Scientist: How does a small protein grip a surface where greasy side chains lie among lysines and polar amides? That is the problem on this phosphoglycolate phosphatase from a Marinimicrobia bacterium, and we have a 63-residue minibinder to work with.

The target: MHNYDHIIWDWNGTLLDDLNLSLESLNYILKKRNKNLVDQTFHEQNFCFPIKDYYRKLNLNLNSKSFELICNDFNKHYKESILNTKLRNDVLIILNQIKKLNIDQSILSALEHKKLNKMINYYKIDHFFKYVHGVNNDEANGKITEAKNLISLINVNRKKILLVGDTNHDSEVAEVLGIDCILIYSGHQSVKILQKSNRKIIKNLKELFKYL

The starting binder: MNLDVVLDSGGTAREMLEIILDTYKEGYMTREQFEESIVDFAMEDLGLSYEEAYELYLEYLRR

Co-folded model of the target and the binder:
Amino acid sequence: MHNYDHIIWDWNGTLLDDLNLSLESLNYILKKRNKNLVDQTFHEQNFCFPIKDYYRKLNLNLNSKSFELICNDFNKHYKESILNTKLRNDVLIILNQIKKLNIDQSILSALEHKKLNKMINYYKIDHFFKYVHGVNNDEANGKITEAKNLISLINVNRKKILLVGDTNHDSEVAEVLGIDCILIYSGHQSVKILQKSNRKIIKNLKELFKYL
Amino acid sequence: MNLDVVLDSGGTAREMLEIILDTYKEGYMTREQFEESIVDFAMEDLGLSYEEAYELYLEYLRR
Repeated sequence: MHNYDHIIWDWNGTLLDDLNLSLESLNYILKKRNKNLVDQTFHEQNFCFPIKDYYRKLNLNLNSKSFELICNDFNKHYKESILNTKLRNDVLIILNQIKKLNIDQSILSALEHKKLNKMINYYKIDHFFKYVHGVNNDEANGKITEAKNLISLINVNRKKILLVGDTNHDSEVAEVLGIDCILIYSGHQSVKILQKSNRKIIKNLKELFKYL
Repeated sequence: MNLDVVLDSGGTAREMLEIILDTYKEGYMTREQFEESIVDFAMEDLGLSYEEAYELYLEYLRR
């Protein structure tokens, strides 16, 4: 007997250790535009959603043409460097243990659906997931819309569903869905910022075992 | 060492090591991922030196 019947996983920062890739891709677009580069300390204190608000803090030009070019440049660098990323520590053991408990698992990500599936297949973890849901675009509301689609497909008592993510945006998604949420520190948002959500915060995936 | 120590997760160190070993034996990990998992756990959660952690990895690899 277990606390949940379904786990919804965020991808970036939660299963994928993408902090360094994200910082490198961010600094690529900043360097190309002669802007100040960022380190992890600045990033975790300032990263926020929607992404335009974060880019505004970085002094990027955000008219619609410039924003599209910024997103394309970021995504190009991110895609070219994807093989330099790793799954977070303990991902394989936590996914396997949840499977052995007969708890279904799904992914909900702000990544475009084709990119997400390519990454899941690259890491050879697709067999752990019942549903793998990315978005059709990179806009902030796409994840909430896709979350509603996913929750209807899961068709499980919402009290038995857990969302695991790494940012306050994931807490907002869980609140919209009426499900439980645990946040993991990834370096994308500081622990102080995560604490504002009033969710349980863990530092590594092994800590999830006590909630299963 | 005392592998029956209860971790903050609520299980024992022995139980965590068996979960890691099981995941490796089922083919979900490369040997390098298995080594890293044992060594990181032993050093971070059990407070072992690298040398002690590596010996623990070798012990579990032989099982």

Colleague: The binder's first helix lies against the target's Leu92, Ile93, Asn96, Gln97, Lys100, Lys206 and Phe209, with help from the following loop and second helix. Every structure and outcome here is computed, and none is measured.

Scientist: Taking each design against the best so far, does M29K cost us anything in binding?

Colleague: Yes, binding is predicted to drop. The binder's Met29, in the loop after the first helix, rests on the target's Leu92. With lysine, no reliable pose emerges, perhaps because a charge suits that greasy neighbour poorly. Met29 stays.

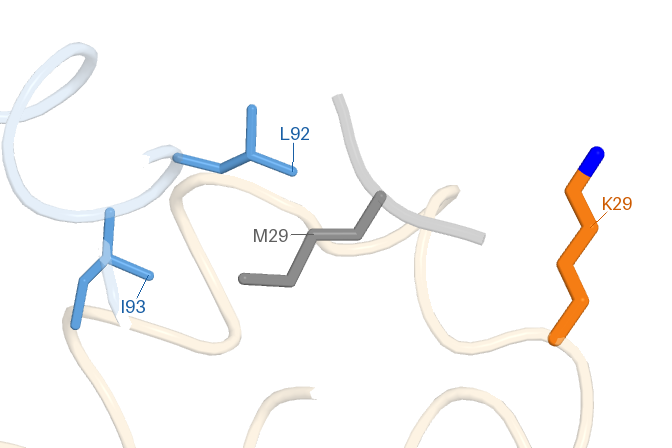
M29K overlaid on the earlier pose near Leu92 and Ile93, with the old side chain gray, the new one orange and target residues blue. Only one of the repeated predictions is pictured each time, with dashes for its possible hydrogen bonds; the discussion ignores those that don't recur across predictions.

Scientist: Is binding worse or better with M16F/E26K?

Colleague: Far better, by prediction. Both swaps are in the first helix. Phe16 keeps methionine's contacts with the target's Lys206 and Phe209 and adds Ile93, plausibly because a broad ring covers more nonpolar surface. Lys26 trades glutamate's salt bridge to the target's Lys100 for a hydrogen bond to Asn96. Elsewhere, the binder's Ile19, Asp22 and Thr23 gain contacts, while its Tyr28 loses a hydrogen bond to Lys99 and its Phe41 leaves Lys206. Neither swap can take sole credit, and both carry forward.

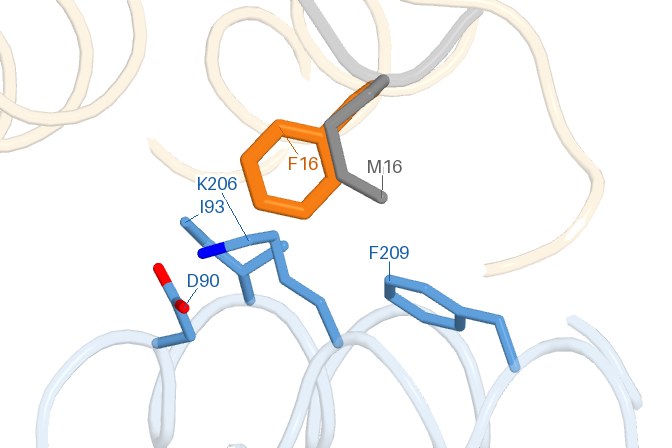
M16F with the target's Asp90, Ile93, Lys206 and Phe209.

Scientist: True or false: S9D/E36Y would cost the binder some binding.

Colleague: True, and the predicted loss is large. Position 9, in the opening loop, only grazes the target around Lys206 as either residue. Position 36, in the second helix, shifts from brushing the target's Lys86 to brushing Asn89. Such faint contacts don't explain the drop, and the pair is discarded.

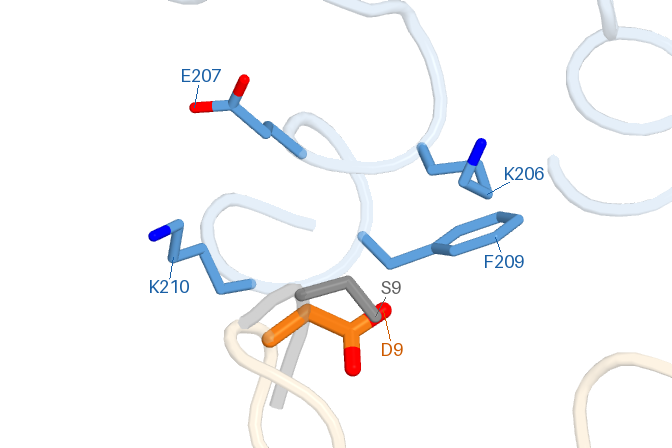
S9D with the target's Lys206, Glu207, Phe209 and Lys210.

Scientist: Is complex formation favoured or disfavoured by I19V?

Colleague: Disfavoured, the predictions say. Ile19, in the first helix, touches the target's Ile93, Gln97 and Phe209. Valine, one carbon smaller, keeps the first two but misses Phe209, so reach probably matters. We keep isoleucine.

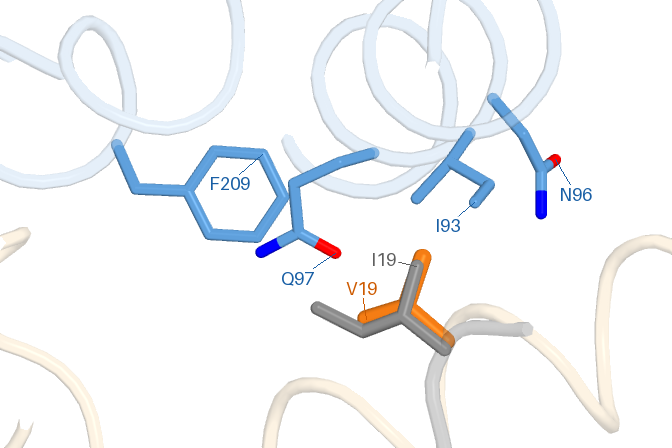
I19V with the target's Ile93, Asn96, Gln97 and Phe209.

Scientist: Does Y28F cost us anything?

Colleague: Yes, a great deal of predicted binding. The binder's loop residue Tyr28 nestles against the target's Asn96, His127 and Phe128, whereas phenylalanine leaves the placement uncertain. Only the hydroxyl differs, so it seems to matter at this partly polar spot, although its hydrogen bond to Lys99 is already absent from the best design so far. Tyrosine remains.

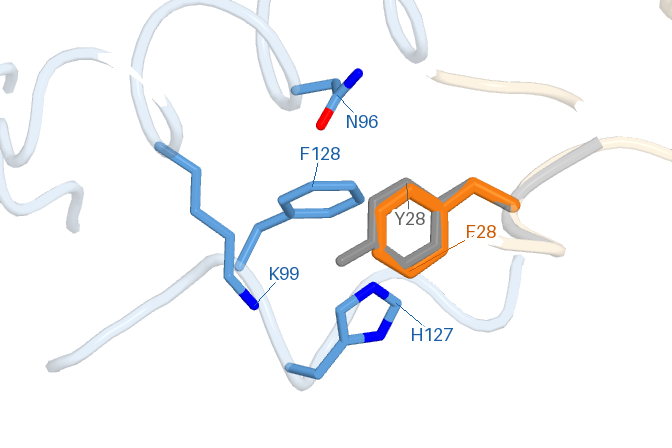
Y28F overlaid on the earlier pose, with the target's Asn96, Lys99, His127 and Phe128.

Scientist: Is binding worse or better with F16M/Y28Q?

Colleague: Far worse in the model, with no dependable pose, so neither is kept. The binder gives up one ring beside Ile93, Lys206 and Phe209, and another beside His127 and Phe128. Since the starting design docks with Met16, I suspect glutamine, which is polar but lacks a flat aromatic face. This pair can't settle that.

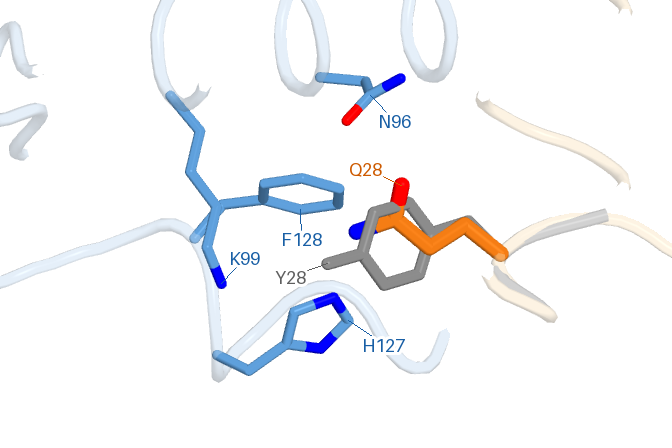
Y28Q overlaid on the earlier pose, with the target's Asn96, Lys99, His127 and Phe128.

Scientist: True or false: D22E would cost some binding.

Colleague: True, the computed loss is large. Asp22, in the first helix, hydrogen-bonds to the target's Asn96 and forms a salt bridge with Lys100. Glutamate still touches both but loses the bridge, and the binder's Thr23 and Lys26 each lose a contact with Asn96. The charge is the same, so the extra carbon apparently upsets a closely fitted polar network. Aspartate stays.

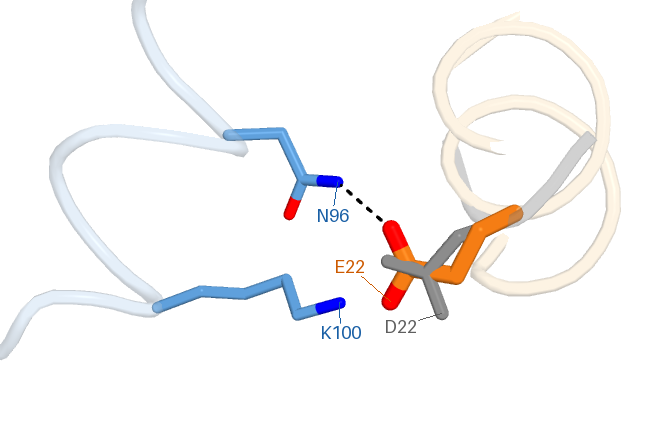
D22E with the target's Asn96 and Lys100.

Scientist: Is complex formation favoured or disfavoured by I19M?

Colleague: Favoured, by prediction, making this the best design so far. Met19 gives up the target's Ile93 but retains Gln97 and Phe209. The contacts alone don't explain the gain, though a flexible, unbranched chain may settle more comfortably between those two.

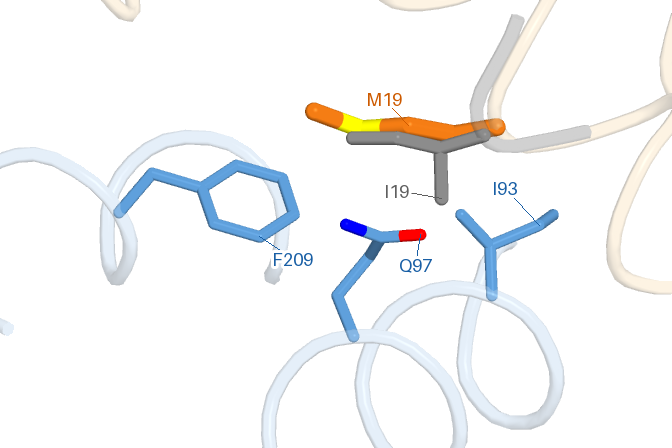
I19M with the target's Ile93, Gln97 and Phe209.

Scientist: Does S9A/F16L/I20V cost us anything?

Colleague: Yes, predicted binding falls sharply, and we drop all three. Ala9 loses serine's contact with the target's Lys206. Leu16 holds only Lys206, where phenylalanine also covers Asp90, Ile93 and Phe209. Val20, in the first helix, still meets Ile93. Losing the ring looks the likeliest cause, but it isn't isolated.

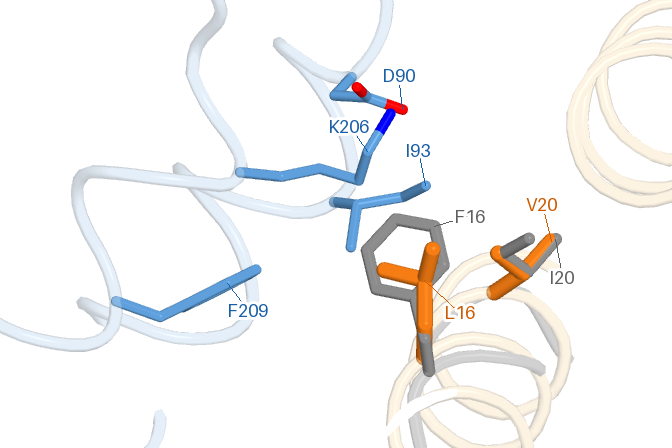
F16L and I20V with the target's Asp90, Ile93, Lys206 and Phe209.

Scientist: Is binding worse or better with K26Y/D45Q?

Colleague: Far worse, as modelled. Tyr26 leans on the target's Lys100, removing a close pairing of positive charges but also the hydrogen bond to Asn96. In the second helix, Gln45 touches Lys206 without aspartate's salt bridge. Either polar loss could outweigh the relief from repulsion. Neither swap is adopted.

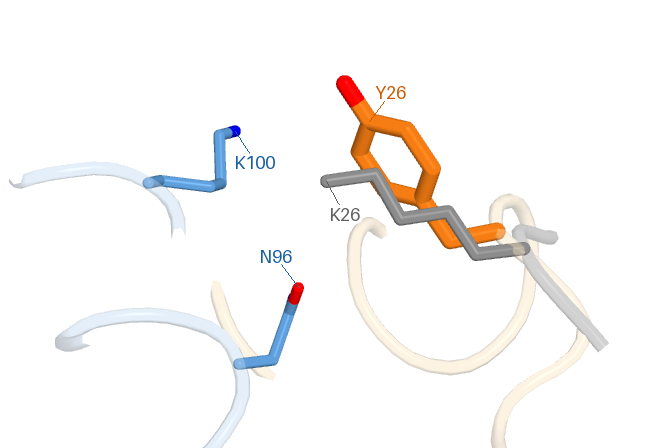
K26Y with the target's Asn96 and Lys100.

Scientist: True or false: V5I/G11L/L48M would cost some binding.

Colleague: False; it is predicted to gain, and all three carry forward. These are loop positions, and 5 and 48 make no lasting target contact before or after. Leu11 reaches the target's Phe209, where glycine offers no side chain. That nonpolar contact is a plausible explanation, though the swaps only appear together.

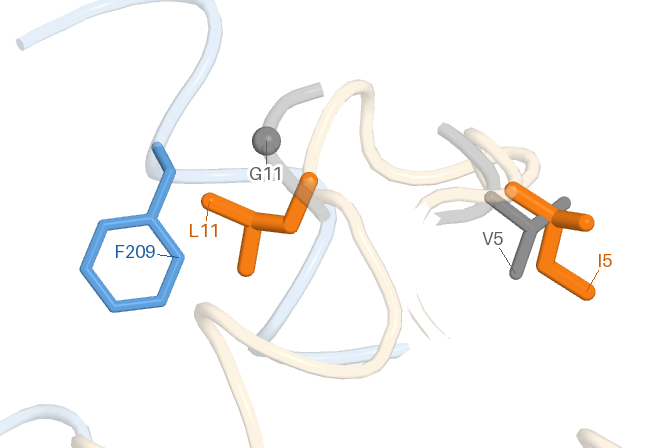
G11L and V5I, shown with the target's Phe209.

Scientist: Is complex formation favoured or disfavoured by M19K/K26Y?

Colleague: Strongly disfavoured in the prediction, which finds no trustworthy pose. Lys19 puts a charge where methionine lies against the target's Gln97 and Phe209, and Tyr26 replaces a hydrogen-bond partner of Asn96. Either might be responsible, and both are set aside.

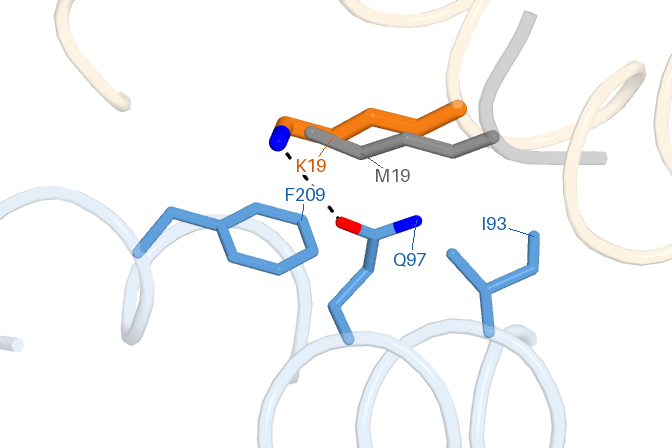
M19K with the target's Ile93, Gln97 and Phe209.

Scientist: Does S9D/K26Y/Q33M cost us anything?

Colleague: Yes, the expected loss is large, so none stays. Asp9 keeps the target's Lys206 and adds Glu207, a fellow acid. Tyr26 again trades the Asn96 hydrogen bond for contact with Lys100, and the binder's Thr23 loses some contact with Asn96. Position 33, in the second helix, just skims Leu92 either way. Every design with Tyr26 fares poorly, but it always has company.

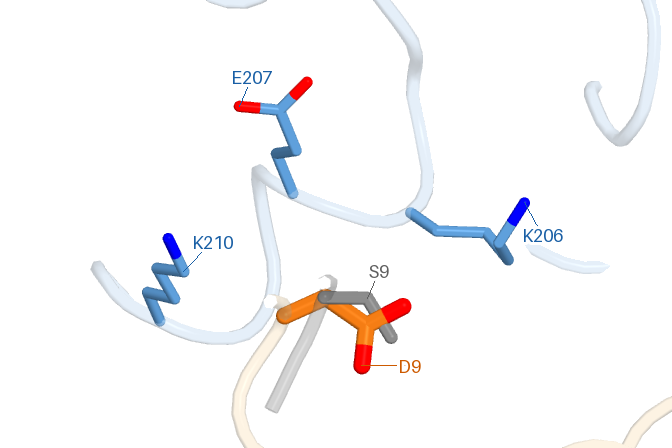
S9D with the target's Lys206, Glu207 and Lys210.

Scientist: Is binding worse or better with D8N/I20F?

Colleague: Far worse by prediction, with no settled placement, and the pair is dropped. Asp8, in the opening loop, hardly meets the target's Lys210, while Ile20 sits directly against Ile93. A ring may be too bulky there, though the lost charge could also contribute.

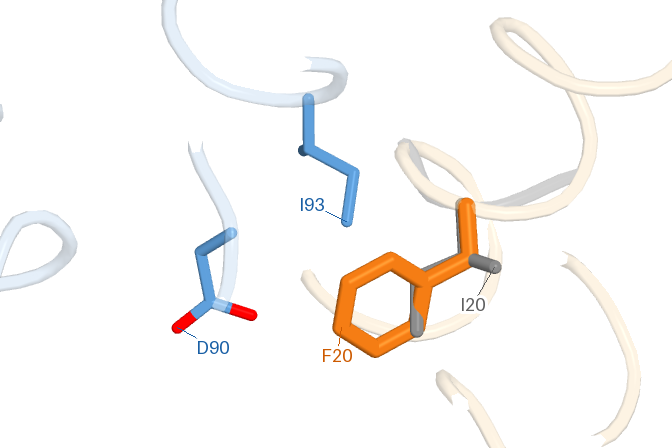
I20F overlaid on the earlier pose, with the target's Asp90 and Ile93.

Scientist: True or false: S9L/F16P/I20K would cost some binding.

Colleague: True, predicted binding drops steeply and no clear pose remains. Leucine replaces the small serine beside the target's Lys206, proline removes the ring and may distort the first helix, and lysine brings charge to Ile93. We can't apportion the blame, and we keep none.

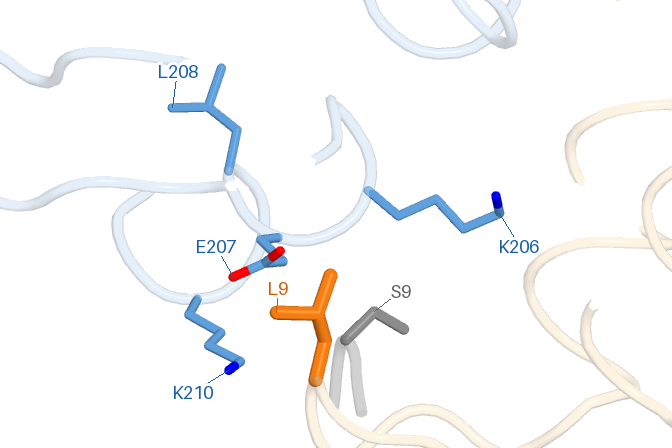
S9L overlaid on the earlier pose, with the target's Lys206, Glu207, Leu208 and Lys210.

Scientist: Is complex formation favoured or disfavoured by T23Q/K26M?

Colleague: Heavily disfavoured, as computed, without a convincing pose. Thr23, in the first helix, fits against the target's Leu92 and Ile93 and hydrogen-bonds to Asn96. Glutamine may be too long for that space, and Met26 cannot replace lysine's hydrogen bond to Asn96. Both are discarded.

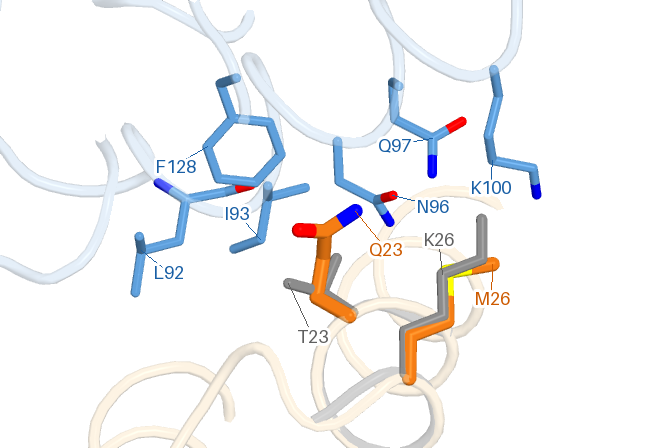
T23Q and K26M overlaid on the earlier pose, with the target's Leu92, Ile93, Asn96, Gln97, Lys100 and Phe128.

Scientist: Which design is best overall?

Colleague: The one carrying V5I/G11L/M16F/I19M/E26K/L48M. It is predicted to bind far better than the start, with a confidently modelled interface.

Its sequence: MNLDIVLDSGLTAREFLEMILDTYKKGYMTREQFEESIVDFAMEDLGMSYEEAYELYLEYLRR

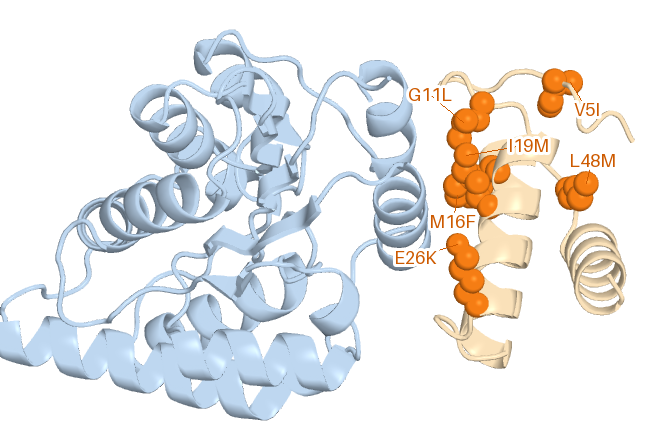
The final complex, with the target pale blue, the binder pale orange and side chains that differ from the start as orange spheres.

Scientist: So what does this target want from a binder?

Colleague: The predictions favour nonpolar cover for its Leu92, Ile93 and Phe209, supplied by the binder's Leu11, aromatic Phe16, flexible Met19, Ile20 and Met29. They favour a precise polar network around its Asn96: short, acidic Asp22, which also pairs with Lys100, compact Thr23, and Lys26. The binder's Tyr28 belongs against His127 and Phe128, hydroxyl included, and in the final model it again hydrogen-bonds to Lys99.

Single swaps argue against shortening position 19, lengthening 22, removing the hydroxyl at 28 or putting lysine at 29. With less certainty, because the swaps come in groups, the predictions also discourage losing the ring at 16, charge at 19 or 20, extra bulk at 20 or 23, and replacing Ser9, Lys26 or Asp45.